# Side-chain swaps in a minibinder against a DUF4157 domain-containing protein

Target, a DUF4157 domain-containing protein from an Acidobacteriota bacterium: MTYNVSRLPKEARGLLGPYFPGFNLTRIRIQEGIPWYVVGRPRGYADRNKIYLARGEFRIDTIEGMSLLAHEIVHCRQYEMFGVWNFRARYLGDYLMNLRRGMSLDEAYLNIPFEVEARMIERQVFSEISRLSAETLDQLKKLMI

Starting minibinder, 63 residues: MSLLILIIAFFYLPPEPFIAFLRVYLLYEEAKARGDEEKRRYYERRLRRYFKEVFPDYYDYFQ

Modelled complex:
Amino acid sequence: MTYNVSRLPKEARGLLGPYFPGFNLTRIRIQEGIPWYVVGRPRGYADRNKIYLARGEFRIDTIEGMSLLAHEIVHCRQYEMFGVWNFRARYLGDYLMNLRRGMSLDEAYLNIPFEVEARMIERQVFSEISRLSAETLDQLKKLMI
Amino acid sequence: MSLLILIIAFFYLPPEPFIAFLRVYLLYEEAKARGDEEKRRYYERRLRRYFKEVFPDYYDYFQ
Repeated sequence: MTYNVSRLPKEARGLLGPYFPGFNLTRIRIQEGIPWYVVGRPRGYADRNKIYLARGEFRIDTIEGMSLLAHEIVHCRQYEMFGVWNFRARYLGDYLMNLRRGMSLDEAYLNIPFEVEARMIERQVFSEISRLSAETLDQLKKLMI
Repeated sequence: MSLLILIIAFFYLPPEPFIAFLRVYLLYEEAKARGDEEKRRYYERRLRRYFKEVFPDYYDYFQ
């Protein structure tokens, strides 16, 4: 199987940079396509500096696409801040603690602190970019190859 | 299905895929515990297929 792998476009880096001060967005790689064996059919997930997006979800010309990218970039930053194994161990540990507290499988996932942080930034980006004019968003689309 | 499969998956998968896999494993164990043979077999097939595709070099050890 061959997946399209690309860099985060310059225009997206410009728009998202203010949300990630001090974090190098140029190292991020985007794969379009979630491996079939990934259960749950997520819209996206991150592994270190690589973001996997479901087909059709890599759209810097939409508010939804930019906010999803922001969500996954938060995870890339969390990997850098904590290291791979510390991030993975804390992620799982928080999930298991949520289950121990009596949460459902879905609630336990949504209430992982790393996921809560990612959704907070996602919502912030969604809210702030939604105030951009249609002309600004259309200009971003025209600057893509 | 053994707990060892979860340990291996934890070391090789990013967290979101791992949690998705763990959820299927938990559903398998629940079905097994309550005697729901139809769901137990369904979730077992899903786990075996997943493991075969993610860890092809190891799948013979966990059949």

The site is largely hydrophobic. Binder helix 1 lies against target W85, R88 and L92, and the following loop sets P14 on target Y45 and D47. Helix 2 runs past target V38, V39, Y91 and Y95 to L105 and D106, while helix 3 meets the target loop bearing W36 and Y37.

All structures and binding changes here come from a computational model, not from measurement. Each step is compared with the parent sequence, the best design so far.

1. F10Y is called better for predicted binding. In helix 1, the phenylalanine rests on target R88 and L92. Tyrosine keeps the L92 contact and hydrogen-bonds to the backbone of target A89, so it probably adds a polar anchor without sacrificing the ring. The swap is carried forward.

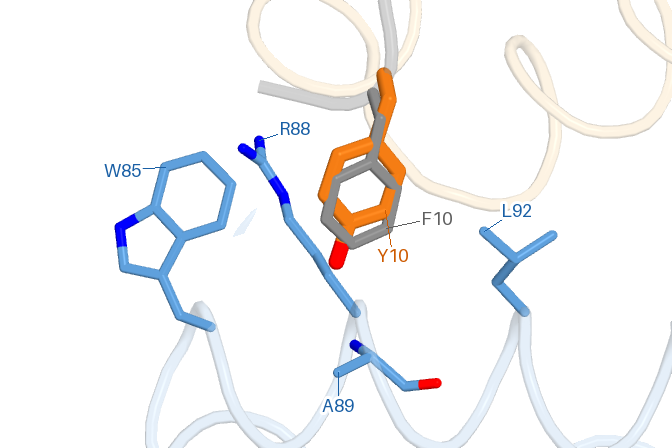
F10Y, with the old side chain in gray, the new one in orange, and target W85, R88, A89 and L92 in blue. Each close-up shows one of several predicted models, with close polar atoms joined by dashes; the text follows the consensus of the predictions, so the two can differ.

2. Introduce E16F+E53F and what you get is a decline in modelled binding. In helix 2, E16 lies on target Y45, near the like charges of target E72 and E115; phenylalanine contacts target P42 and Y109 instead. In helix 3, position 53 touches target W36 either way. Neither swap can be blamed separately, and both are dropped.

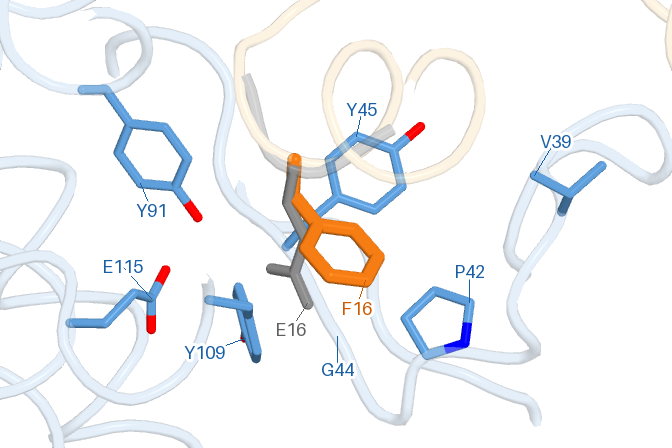
E16F, with target P42, Y45, Y109 and E115.

3. Following F11I, the target is expected to be bound about as well as by the parent sequence. The helix 1 ring leans on target W85, whereas isoleucine makes a backbone hydrogen bond to target R88. That bond needs no particular side chain, which may explain the tolerance. F11 stays.

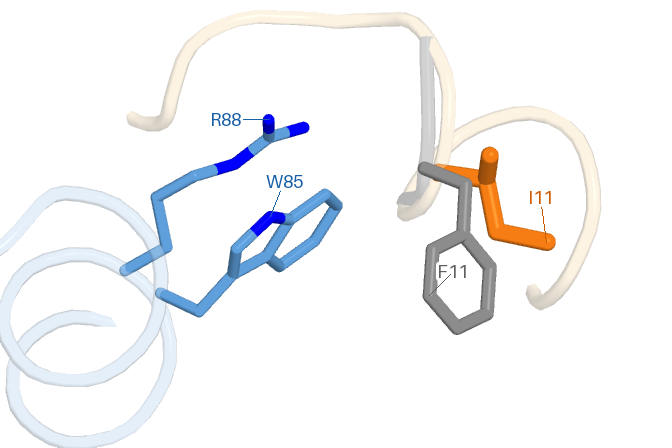
F11I beside target W85 and R88.

4. For L26T, the computed result is a loss of binding relative to the parent sequence. This helix 2 leucine meets target L105, a hydrophobic pairing that a shorter, polar threonine would presumably serve less well. The variant cannot be placed reliably, so its contacts are unknown. L26 stays.

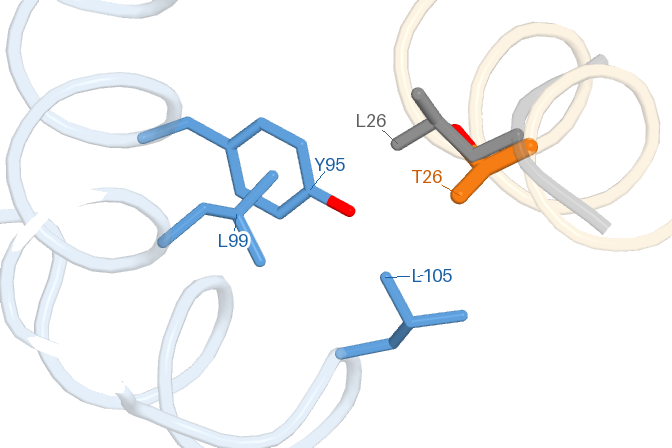
L26T, with target Y95, L99 and L105.

5. Basically, E16R leaves predicted binding where it was. Arginine keeps the contact with target Y45, lies against target Y109 and hydrogen-bonds to it; binder Y50 also picks up target V38. Removing a negative charge near target E72 and E115 looks attractive, and the contacts do not explain why nothing is gained. The swap is not kept.

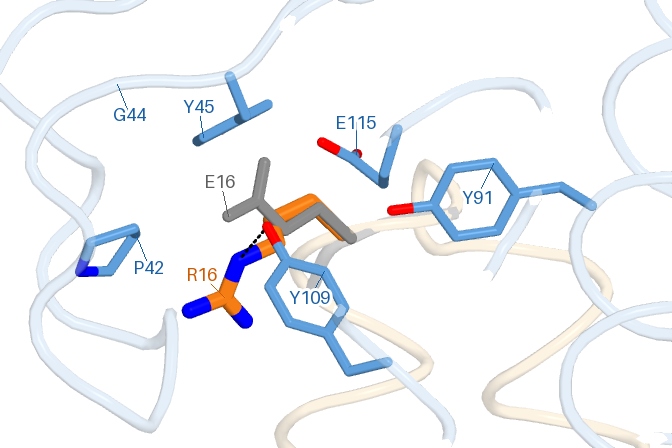
E16R among target Y45, Y91, Y109 and E115.

6. Summary for Y10L: a predicted setback. Leucine is still hydrophobic, but lacks both the ring that covers target L92 and the hydroxyl to reach the backbone of target A89. Either could matter, though the model finds no dependable arrangement to inspect. Y10 is retained.

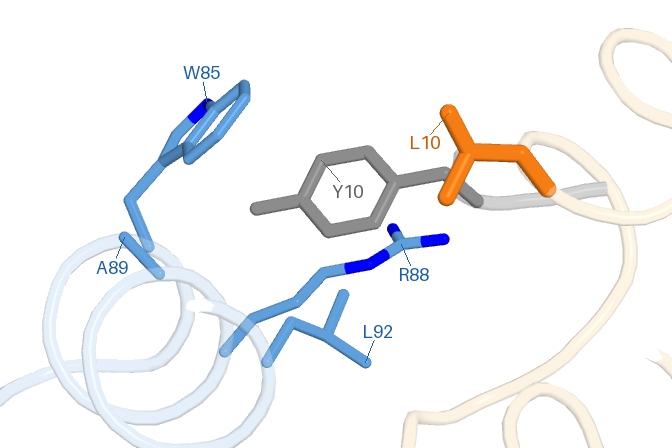
Y10L, with target W85, R88, A89 and L92.

7. For P14H, the computed call is far worse. The loop proline sits on target Y45 and D47, just before helix 2 begins. Histidine is bulkier and frees the backbone, so it may spoil both the fit and the turn, but the variant's position is uncertain. P14 stays.

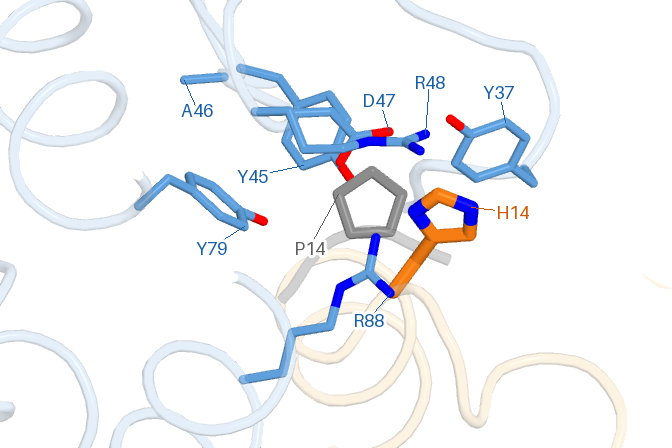
P14H, with target Y45, A46, D47 and Y79.

8. Introduce Y50S and you get an improvement in predicted binding. The helix 3 tyrosine lies across target Y37 and V39 and hydrogen-bonds to the Y37 backbone. Serine gives up the packing but keeps the bond, and binder E53 now reaches target Y37. Perhaps the smaller residue lets the helix settle more comfortably against this loop. S50 joins the parent sequence.

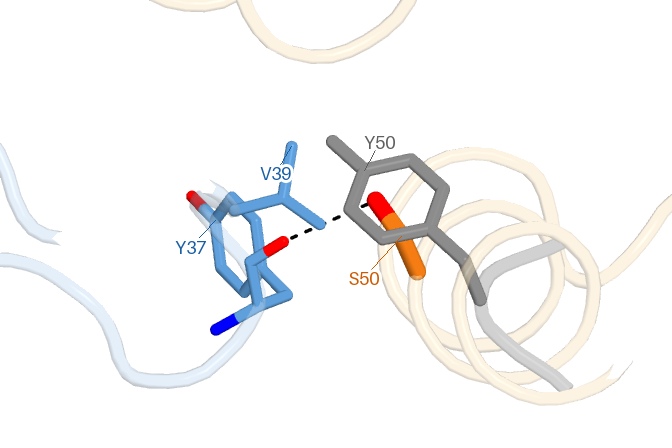
Y50S beside target Y37 and V39.

9. Following P17L, the target is expected to be bound less well than by the parent sequence. Both residues touch target V38 and Y45, and binder E16 even gains a hydrogen bond to the backbone of target A46, so the contacts do not account for the loss. Proline may help shape the first turn of helix 2, and it is retained.

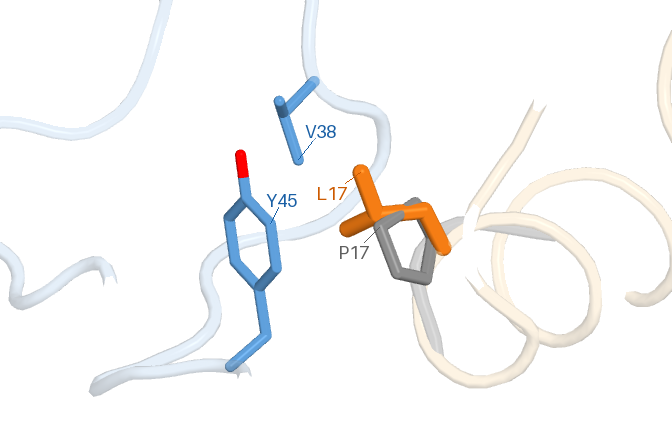
P17L beside target V38 and Y45.

10. Modelled binding for L13K shows a large loss relative to the parent sequence. This loop leucine hydrogen-bonds through its backbone to target R88. Lysine could in principle do likewise, but the variant has no trustworthy placement. A positive charge near that arginine, or the loss of hydrophobic support for the loop, could be responsible. L13 stays.

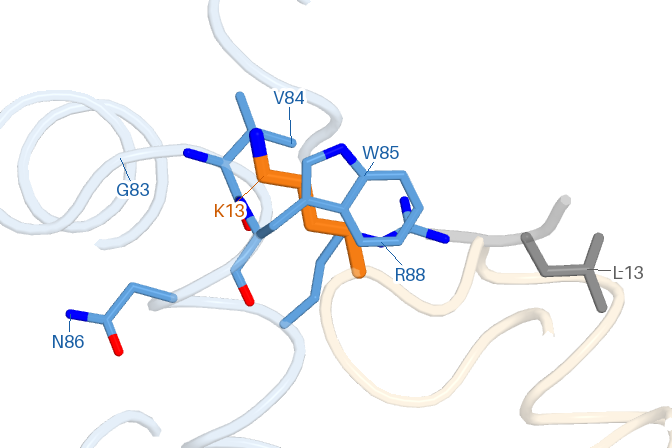
L13K laid onto the parent sequence's pose, with target V84, W85, N86 and R88.

11. Y10V pushes predicted binding sharply downward. In the current parent sequence, Y10 contacts target L92, bonds to the backbone of target A89, and uses its own backbone to bond to target R88. Short, β-branched valine probably cannot span this patch and is less at home in a helix, although its contacts remain unresolved. The swap is dropped.

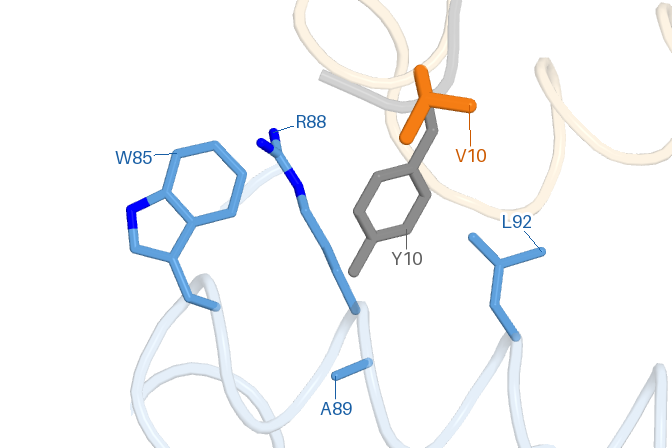
Y10V, with target W85, R88, A89 and L92.

12. Summary for Y10K: a large computed setback. Lysine has length, but offers no flat face to target L92 and would bring a positive charge near target R88. Again no reliable complex emerges. Taken with leucine and valine, this suggests that the position needs an aromatic ring, and Y10 remains.

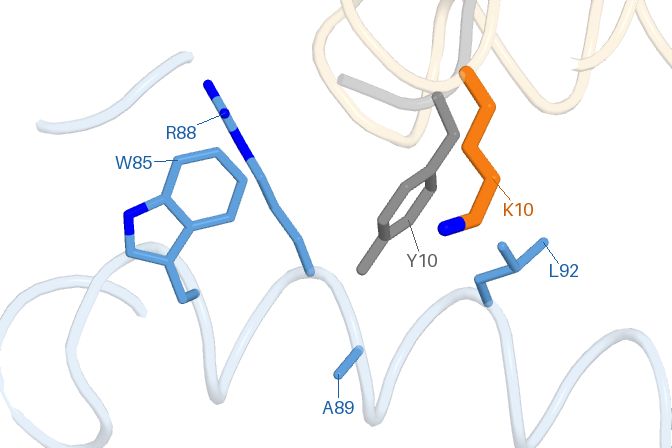
Y10K, with target W85, R88, A89 and L92.

13. R23Y is called worse for predicted binding. The helix 2 arginine lies along target L105 and forms a salt bridge with target D106. Tyrosine keeps only the L105 contact. Binder L27 also loses target L105, and binder Y10 loses its backbone bond to target R88, hinting that the rigid ring shifts the binder. The swap is discarded.

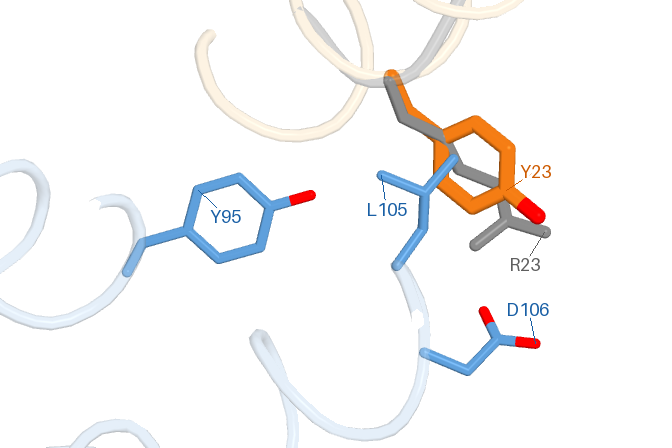
R23Y, with target Y95, L105 and D106.

14. Introduce E16R+R23Q and modelled binding improves. Here E16 already touches target Y45 and Y109 and hydrogen-bonds to the latter; arginine preserves all this without the like charge near target E72 and E115. Q23 stays on target L105 and trades the salt bridge for hydrogen bonds to target Y95 and the L105 backbone. The neutral result of E16R in step 5 points toward glutamine or the combination, but that parent sequence was different and R23Q is not tested alone. Both are carried forward.

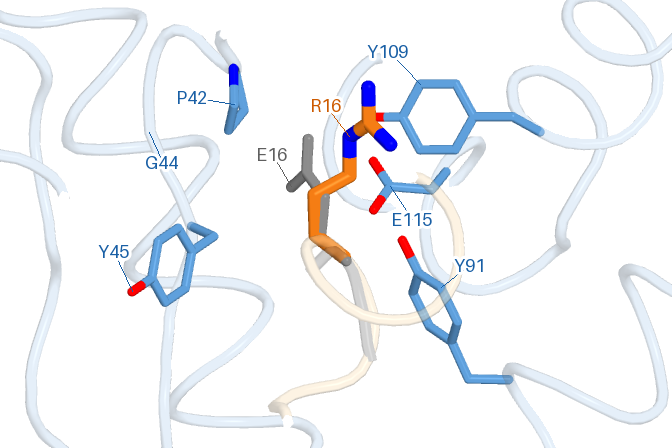
E16R, with target P42, Y45, Y109 and E115.

15. With F11I made in this new background, the target is expected to be bound about as well as by the parent sequence. Ring contact with target W85 again gives way to a backbone bond to target R88. Binder Y10 now leans on both of those residues, possibly compensating. F11 is kept.

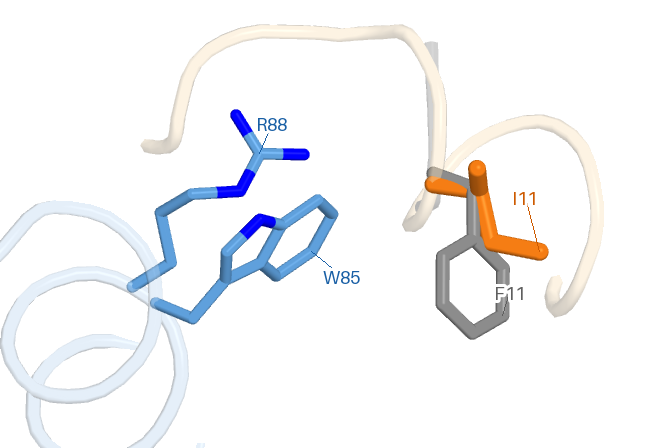
F11I, with target W85 and R88.

16. For Y12F+L22V, the result is a large loss in predicted binding. Position 12 in helix 1 only grazes target R88, with or without its hydroxyl. In helix 2, L22 sits against target Y95, which the shorter valine hardly reaches. That lost packing is a plausible cause, but a role for the hydroxyl cannot be excluded. Neither swap is kept.

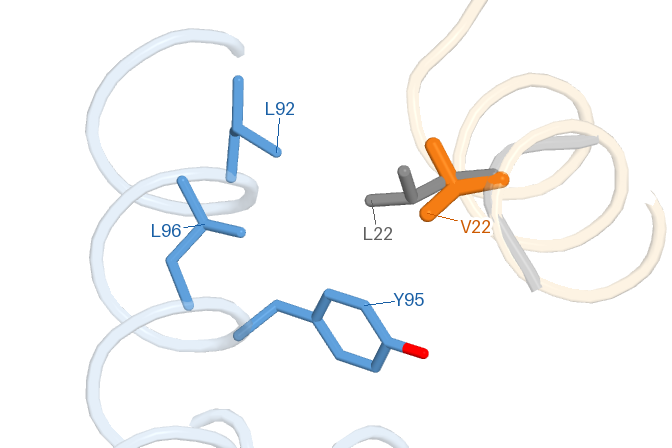
L22V, with target L92, Y95 and L96.

17. Basically, V54R pushes computed binding upward. Both side chains in this helix 3 position contact target Y37, so the gain is not explained by a new partner. Arginine may cover the ring better with its long chain and flat, charged tip. The swap is kept.

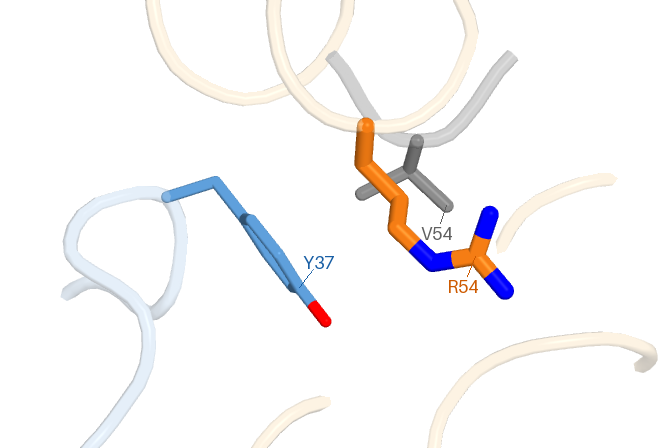
V54R beside target Y37.

The best design is F10Y+E16R+R23Q+Y50S+V54R: MSLLILIIAYFYLPPRPFIAFLQVYLLYEEAKARGDEEKRRYYERRLRRSFKERFPDYYDYFQ

It is predicted to bind far better than the starting design, and its interface is modelled with confidence.

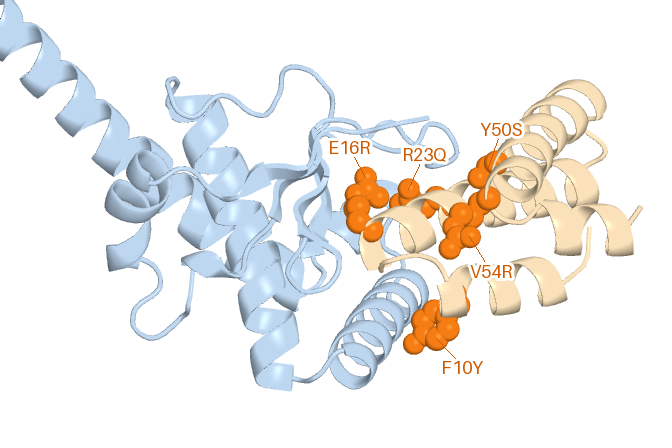
The final complex, with the target in pale blue, the binder in pale orange, and side chains that differ from the start as orange spheres.

For this target, the predictions favor a hydrophobic core with well-placed polar contacts around it. Binder position 10 does best with an aromatic ring against target W85 and L92. Tyrosine is preferred, although its bond to target A89 is absent from the final model. Position 11 accepts phenylalanine or isoleucine. Around the turn, binder L13, P14 and P17 each fare better than the replacement tried. Along helix 2, leucines at 22 and 26 cover target Y95 and L105, while binder P15, F18, I19, A20 and L27 supply further packing that no swap tests.

On the polar side, the predictions favor binder R16 near the target's acidic residues, together with Q23 bonding to target Y95 and the L105 backbone. Against target Y37, they favor a small hydrogen-bonding serine at 50 and a long arginine at 54. They argue against non-aromatic residues at 10, lysine at 13, disturbing the prolines at 14 and 17, tyrosine at 23 and a short polar residue at 26, as well as the pairs E16F+E53F and Y12F+L22V.